# Reading a minibinder interface on the antitoxin HicB

The target was HicB, the antitoxin of a bacterial toxin–antitoxin pair, and the sequence used may cover just one domain.

Target sequence: MRYPVTLTPAPEGGYMVSFVDIPEALTQGETVAEAMEAAKDALLTAFDFYFEDNELIPLPSPLNSHDHFIEVPLSVASKVLLLNAFLQSEITQQELARRIGKPKQEITRLFNLHHATKIDAVQLAAKALGKELSLVMV

Starting binder, 89 residues: FLEELENLTLEEWEELVEELAEELEEHPDDDDDDDDRSLARLFLAVIEFIKDVIKEHGDPKRAKRVMRVAIRVNPRELREFMRRMRRRR

Predicted complex (target, then binder):
């Protein structure tokens, strides 16, 4: 899961950071390396607010040659996919908890990027939504 | 401090954003602060995006998310910029 990053040179030096897919993730950095570090922080911070607001997270546009990009950590990527599947299902977290046989508090943690979640728990929730996560080694 | 900014209403954000834009246009050559010019450029981009979102979509949640991200990612720079804006008042 790789989001394209636009680095726009500023006249005073440094770079403006933007994402075509996540317009809320705006920041800046003095060097390319600093701008890319800030870009990751801005993207993950924007995701936190999407989770808070219960809104679908746009999935990344295709990368072109030479595009800068942020690779989303696998743990975060799995929760992003789960959030979108959950919102599209239109069921409540309480109903999801019932389907899985877990307390609602465990389900609330699935939709919080700051709680560590075992990948098997994400997969169990995905299956309860009629979806399945799949991994490919490349 | 940053919590107070996150709790502003959309109207309060629009007013703050317009005040910042006017301030940046009045003082484009303040050479004390290259960091201030970078932060000013960031908030000008945020302002323009918020105006576009409100004008085209009427989506106050998206506008608020843009500002909340900017505040969280640039807290030191924002605090310094806001101190300078307050000193002028």

The site spanned HicB's strands around Met16, Thr27 and Gln28, loops carrying Glu12, Glu24 and Leu26, and a helical face running from Asp41 past Phe49 to Asp53. The binder met it with helices 3 and 4. All structures and binding changes here came from computational predictions rather than measurements. Each mutant was built on and compared with the incumbent, meaning the best design so far, and substitutions always refer to the binder.

## 1. Ser38Arg

With Ser38Arg on helix 3, the binder was predicted to bind more tightly. Serine had only grazed the target. Arginine lay against HicB's Glu12, Gly14, Gln28 and Glu30 and hydrogen-bonded to Gln28 and the Gly13 backbone, while its own backbone bonded to Glu12. Its reach and hydrogen-bond donors probably suited this polar, acidic patch. This mutant became the incumbent.

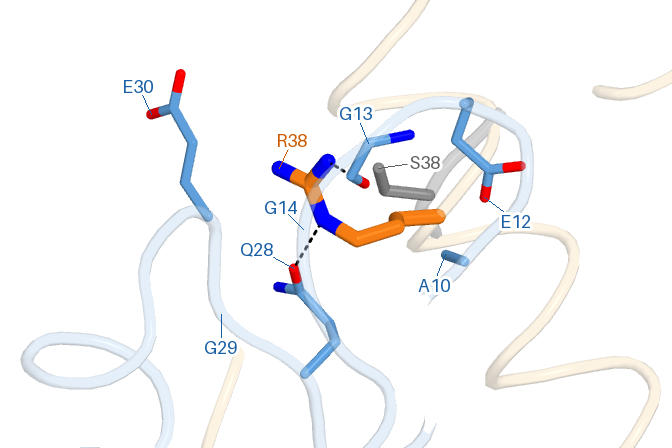
Ser38Arg near HicB's Glu12, Gly13, Gln28 and Glu30, with the old side chain in gray, the new in orange and target residues in blue. The close-ups each come from a single predicted structure, whose polar contacts are dashed; the text counts only contacts that most of the models share.

## 2. Arg41Glu, Leu42Val, Asn74Tyr

Arg41Glu, Leu42Val and Asn74Tyr together came out behind in the prediction. Glutamate gave up the salt bridge to HicB's Glu12, placing like charge in an acidic region. The shorter valine kept the target's Met16 and picked up Gln28, but lost Leu26 and Thr27. Loop residue Tyr74 hydrogen-bonded to both Thr27 and Gln28, so the helix 3 losses plausibly outweighed it. None was kept.

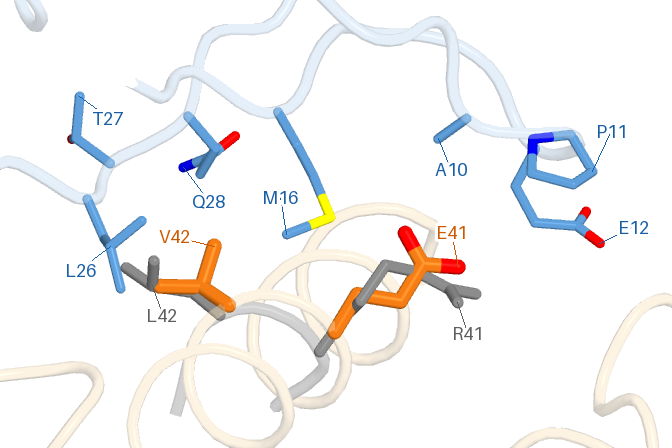
Leu42Val and Arg41Glu beside HicB's Glu12, Met16, Leu26 and Thr27.

## 3. Arg41His, Val66Tyr, Asn74Ser

Combining Arg41His, Val66Tyr and Asn74Ser gave a binder predicted to bind far more weakly. It could not be placed reliably on the target, leaving only the old contacts to reason from. Shorter, mostly neutral histidine would struggle to replace the salt bridge to HicB's Glu12, tyrosine might crowd Glu24, and serine might fall short of Gln28. The incumbent stayed.

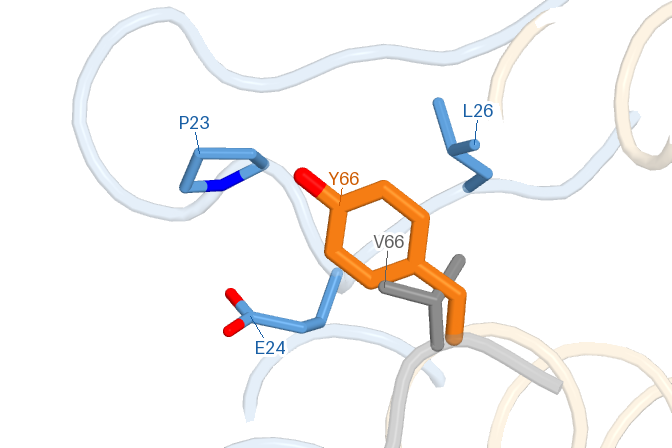
Val66Tyr near HicB's Pro23, Glu24 and Leu26.

## 4. Arg38Lys, Val73Ile

The pair Arg38Lys and Val73Ile fell behind in the prediction, with no trustworthy binding geometry. Lysine kept the charge but lacked the branched guanidinium group that probably let arginine bond to both Gly13 and Gln28 of HicB. Isoleucine added bulk where valine had met the target's Asp41 and Ala42. Either could have been responsible, and both were dropped.

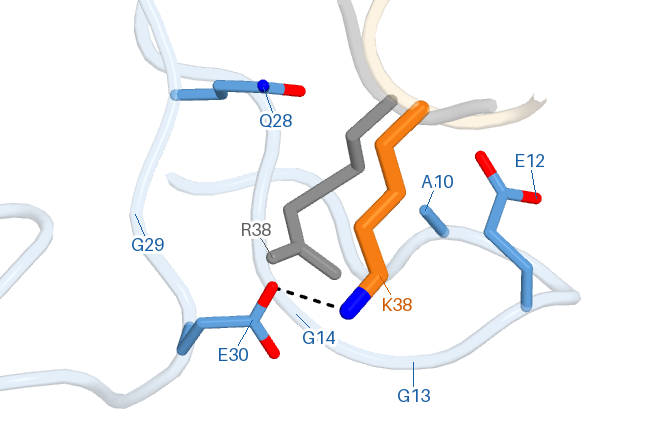
Arg38Lys among HicB's Glu12, Gly13, Gln28 and Glu30.

## 5. Arg38Tyr, Arg41Tyr, Val69Asp

Predicted binding was much weaker with Arg38Tyr, Arg41Tyr and Val69Asp, and the arrangement of the complex was uncertain. The tyrosines removed positive charge near HicB's Glu12. Aspartate put a negative charge where valine had nestled among the target's Glu24, Ala46 and Phe49, a probably costly place to bury it. The set was discarded.

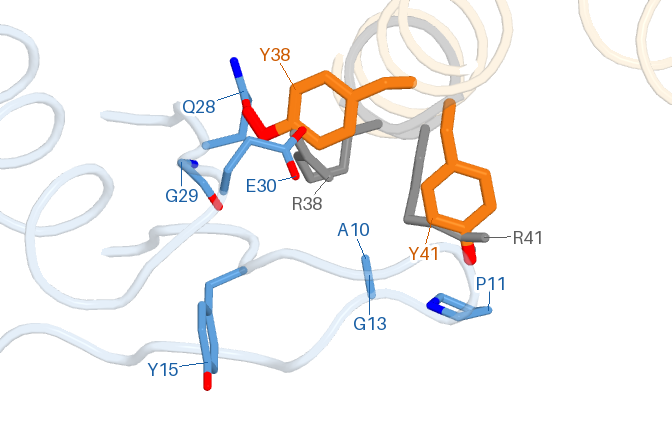
Arg38Tyr and Arg41Tyr near HicB's Pro11, Gly13, Gln28 and Glu30.

## 6. Arg37Ser, Val73Lys, Asn74Tyr

The mutant carrying Arg37Ser, Val73Lys and Asn74Tyr came out ahead in the prediction. Serine still touched HicB's Glu12, as arginine had. Lys73, on helix 4, kept valine's contact with the target's Ala42, reached Thr27 and formed a salt bridge with Asp41. Tyr74 hydrogen-bonded to Thr27 as well as asparagine's partner, Gln28. The new polar bonds offered a likely explanation, though no substitution could be credited alone. All three were carried forward.

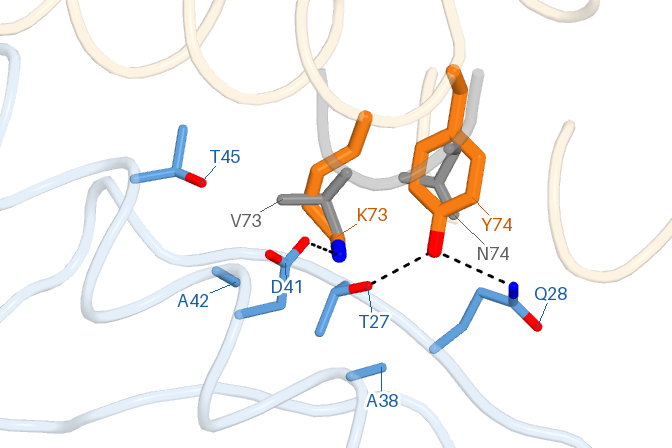
Val73Lys and Asn74Tyr beside HicB's Thr27, Gln28, Asp41 and Ala42.

## 7. Arg41Ala, Arg68Tyr, Lys73Pro

Arg41Ala, Arg68Tyr and Lys73Pro left the design far behind in the prediction. Each removed a salt bridge, to HicB's Glu12, Glu52 and Asp41 respectively. Alanine and proline scarcely reached the target, and proline may also have distorted the end of helix 4. Tyrosine rested on the target's Thr45 and Phe49, apparently too little compensation. The incumbent was unchanged.

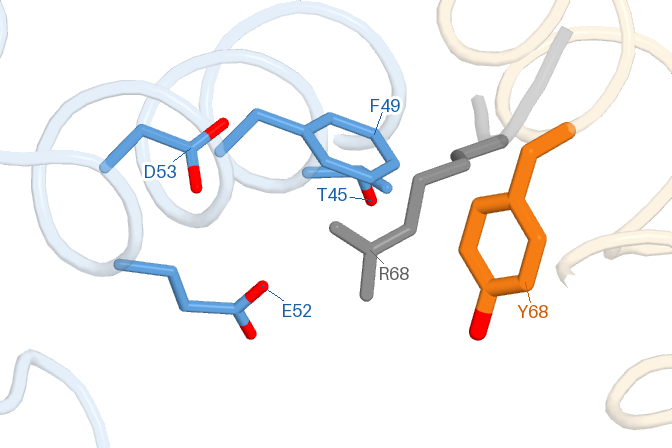
Arg68Tyr near HicB's Thr45, Phe49 and Glu52.

## 8. Leu39Lys, Val53Leu

With Leu39Lys and Val53Leu, both on helix 3, the design was predicted to bind more tightly. Lysine lay against HicB's Gln28 just as leucine had, and position 53 had no lasting target contact before or after. Elsewhere, binder Val46 regained a contact with the target's Leu26, while Val66 lost one. These small shifts did not clearly explain the gain, though extra positive charge may have suited the acidic site. Both substitutions joined the incumbent.

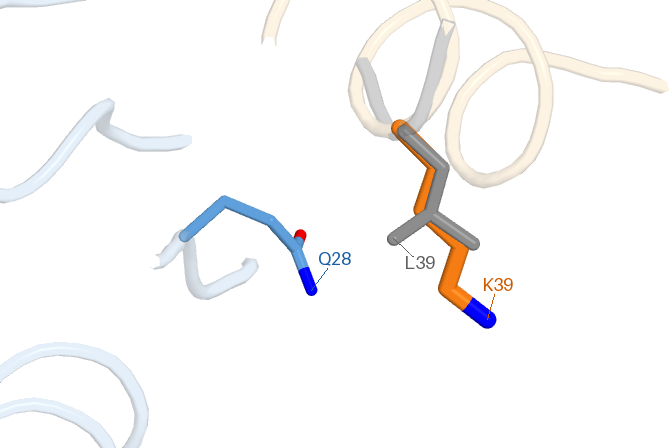
Leu39Lys next to HicB's Gln28.

## 9. Arg62Tyr

On its own, Arg62Tyr was predicted to bind far more weakly, and no dependable complex emerged. This helix 4 arginine had lain against HicB's Pro23 and Glu24, forming a salt bridge with the latter. Tyrosine offered a broad surface and a hydroxyl but no charge, which suggested that the ion pair mattered. Arginine stayed.

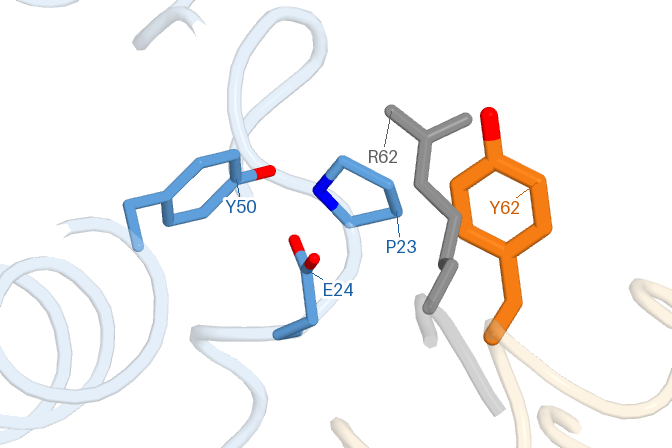
Arg62Tyr beside HicB's Pro23, Glu24 and Tyr50.

## 10. Val69Ile

Val69Ile, on helix 4, came out far behind in the prediction. Isoleucine retained valine's contacts with HicB's Glu24, Ala46 and Phe49 but lost Thr45, and binder Lys73 slipped off the target's Thr27. The changes looked modest for such a penalty. One reading was that the spot was too snug for an extra methylene group. Valine was retained.

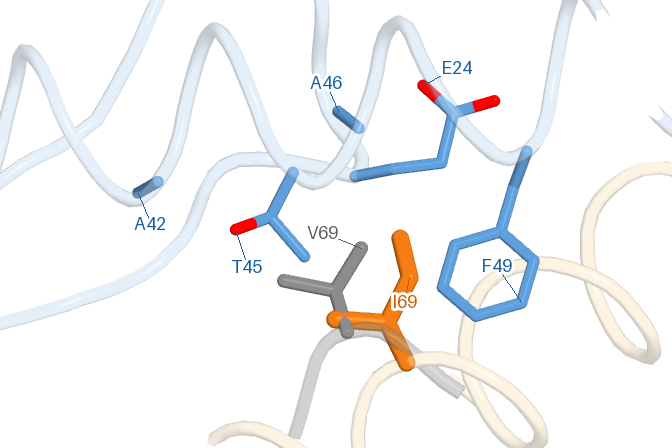
Val69Ile among HicB's Glu24, Thr45, Ala46 and Phe49.

## 11. Ala45Met, Val46Ile, Lys73Ala

Together, Ala45Met, Val46Ile and Lys73Ala gave much weaker predicted binding, without a credible docked structure. Alanine could not reproduce lysine's salt bridge to HicB's Asp41. The other substitutions enlarged helix 3 residues, one previously without steady target contact and one resting on HicB's Leu26. Lost charge and crowding were both plausible causes, and nothing was kept.

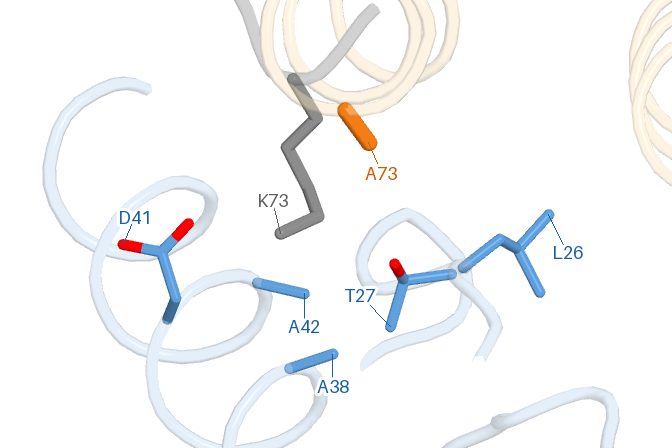
Lys73Ala near HicB's Thr27, Asp41 and Ala42.

## 12. Asn7Arg, Phe49Arg, Val69Ile

The combination of Asn7Arg, Phe49Arg and Val69Ile was predicted to bind more weakly. Position 7, on helix 1, remained out of steady contact. Arg49 kept phenylalanine's contact with HicB's Pro23, added a hydrogen bond to its backbone and reached Leu26. Ile69 again lost the target's Thr45. The setback was smaller than with Val69Ile alone, so the arginines may have partly offset it, but the incumbent held.

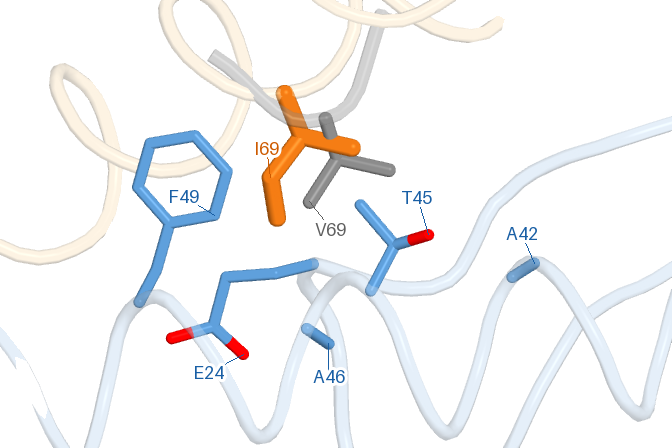
Val69Ile near HicB's Glu24, Ala42, Thr45, Ala46 and Phe49.

## 13. Tyr74Leu

The loop substitution Tyr74Leu put the binder far behind in the prediction. Tyrosine had hydrogen-bonded to HicB's Thr27 and Gln28, whereas leucine, with no polar side-chain group, made no persistent contact. Binder Arg38 and Lys73 also lost their packing against those target residues. Tyrosine therefore seemed to help secure this edge of the interface, and it stayed.

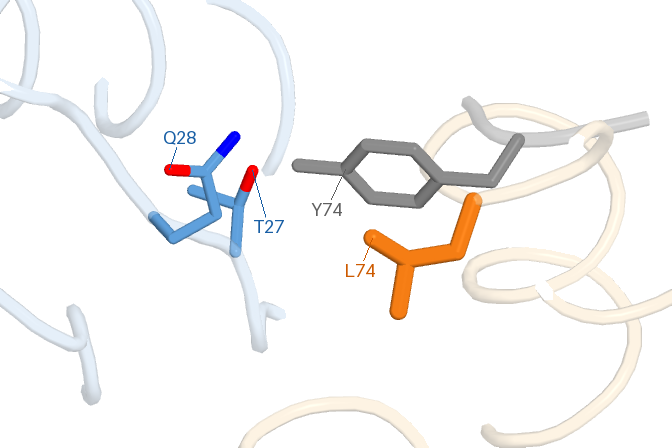
Tyr74Leu beside HicB's Thr27 and Gln28.

## 14. Asp35Lys, Val46Trp, Arg68Ile

Asp35Lys, Val46Trp and Arg68Ile produced a mutant predicted to bind much more weakly. Lysine removed a like-charge pairing with HicB's Glu30 but found no steady partner. Tryptophan extended from the target's Leu26 to Thr27, while isoleucine kept the target's Phe49 and lost the Glu52 salt bridge. The binder also shifted, and its Arg38 lost the bond to HicB's Gly13. Tryptophan's bulk may have forced that move. All three were dropped.

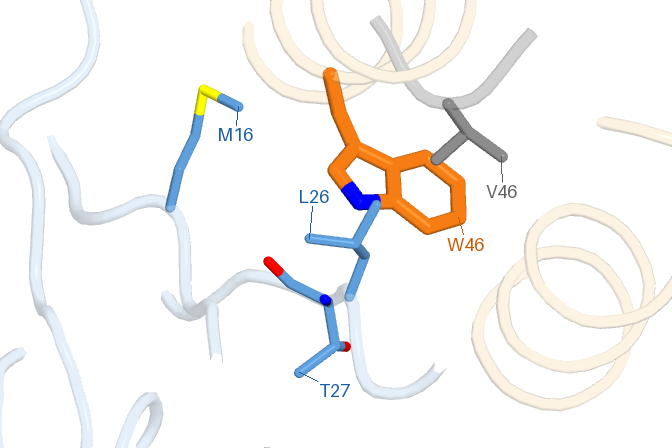
Val46Trp near HicB's Met16, Leu26 and Thr27, with the old binder laid onto the new pose.

## 15. Val69Phe

For Val69Phe, predicted binding was far weaker. The ring kept all of valine's partners and added HicB's Ala25 and Ala42. However, binder Lys39, Arg41 and Arg62 lost packing against the target's Gln28, Glu12 and Glu24 respectively, although Arg38 gained a salt bridge to Glu30. As with isoleucine, a larger side chain may have disturbed the surrounding fit, so valine remained.

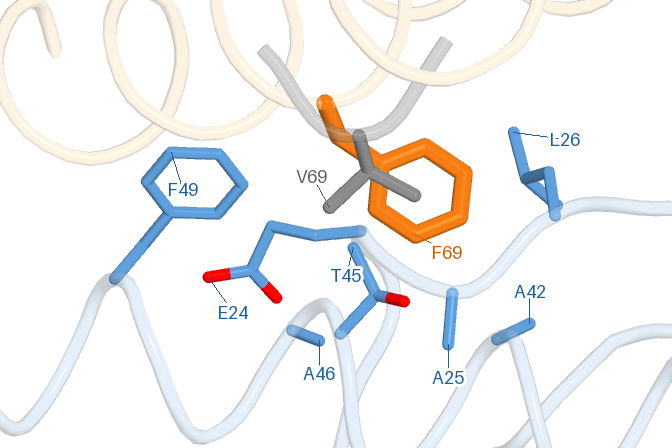
Val69Phe among HicB's Glu24, Ala25, Ala42, Thr45, Ala46 and Phe49.

## 16. Arg62Leu

Arg62Leu finished far behind in the prediction, with its placement on the target unresolved. Leucine could imitate arginine's aliphatic stem near HicB's Pro23, but could not pair with Glu24. Since both aromatic and aliphatic replacements had fared badly, positive charge was the likeliest missing ingredient. The substitution was dropped.

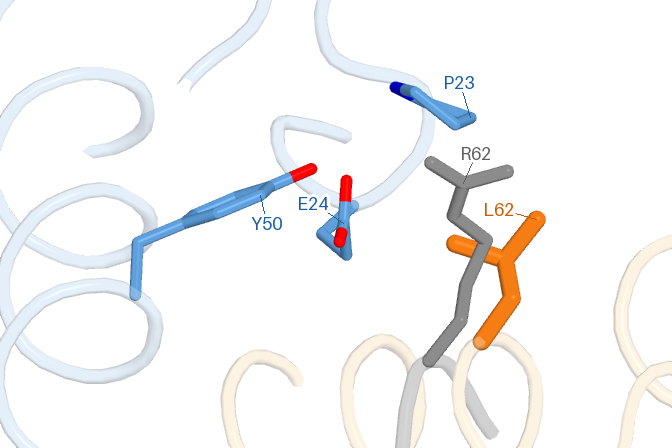
Arg62Leu next to HicB's Pro23, Glu24 and Tyr50.

## 17. Leu42Asn

The Leu42Asn mutant was predicted to bind far more weakly and yielded no reliable complex. From helix 3, leucine had covered HicB's Met16, Leu26 and Thr27. Asparagine is similar in shape but polar, and its amide was probably a poor match for this largely greasy patch. Leucine was kept.

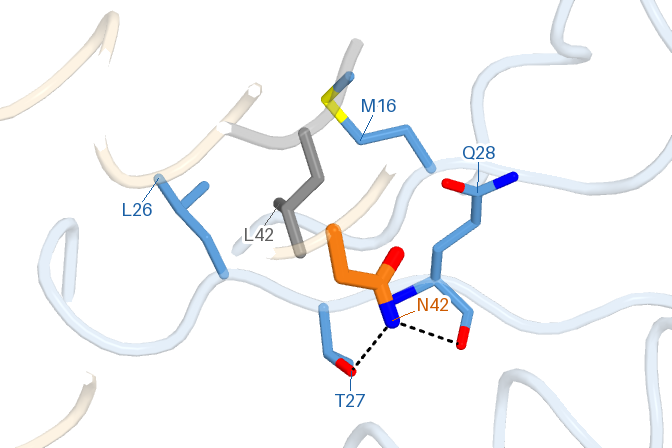
Leu42Asn beside HicB's Met16, Leu26, Thr27 and Gln28.

## 18. Arg65Phe

Arg65Phe, on helix 4, came out far behind in the prediction, and its binding mode was uncertain. Arginine had rested against HicB's Phe49, Tyr50 and Glu55 while forming salt bridges with Glu24 and Asp53. Phenylalanine might have suited the aromatic neighbors, but it offered the carboxylates no counter-charge. The incumbent stood.

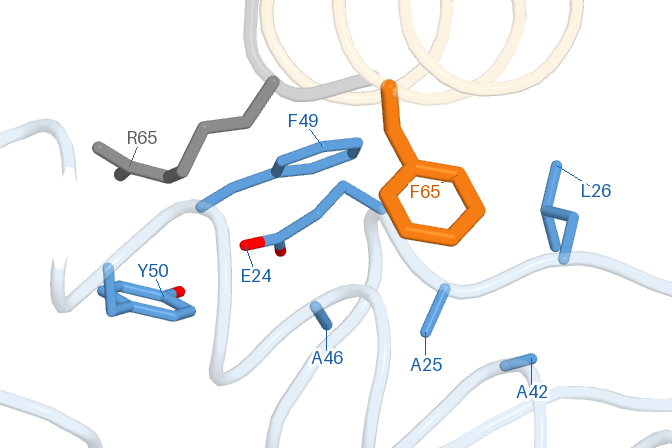
Arg65Phe near HicB's Glu24, Phe49 and Tyr50.

## What HicB wants from a binder

The overall best was mutant 8, carrying Arg37Ser, Ser38Arg, Leu39Lys, Val53Leu, Val73Lys and Asn74Tyr. It was predicted to bind far more tightly than the starting design, with a confidently modelled interface.

Final sequence: FLEELENLTLEEWEELVEELAEELEEHPDDDDDDDDSRKARLFLAVIEFIKDLIKEHGDPKRAKRVMRVAIRKYPRELREFMRRMRRRR

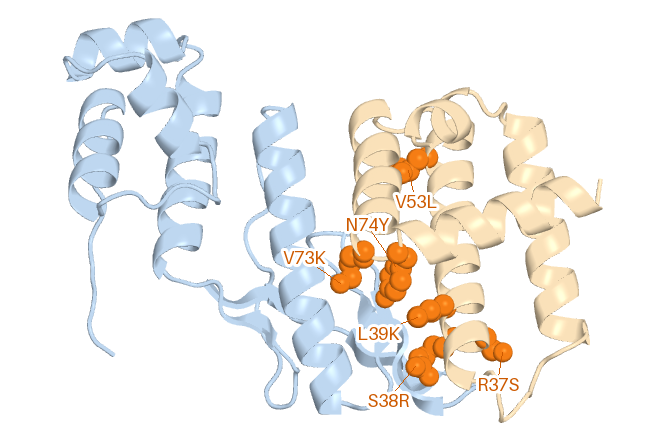
The final complex, with HicB in pale blue, the binder in pale orange and side chains that differ from the start as orange spheres.

The predictions favored long, positively charged side chains facing HicB's acidic residues. Single substitutions supported binder Arg62 at the target's Glu24, Arg65 between Glu24 and Asp53, and Arg38 hydrogen-bonding to Gly13 and Gln28. Binder Arg41, Arg68 and Lys73, paired with HicB's Glu12, Glu52 and Asp41, fitted the pattern but were only changed in combinations.

Between those charges, the predictions favored closely fitted hydrophobic residues: leucine at binder position 42 over the target's Met16 and Leu26, and a small valine at 69 against the target's Ala46 and Phe49. At loop position 74, they favored a tyrosine able to hydrogen-bond to HicB's Thr27 and Gln28.

The changes to avoid, by these predictions, were neutralizing the salt-bridging residues, making position 42 polar, making position 74 purely aliphatic and enlarging position 69, even when the larger side chain touched more of the target.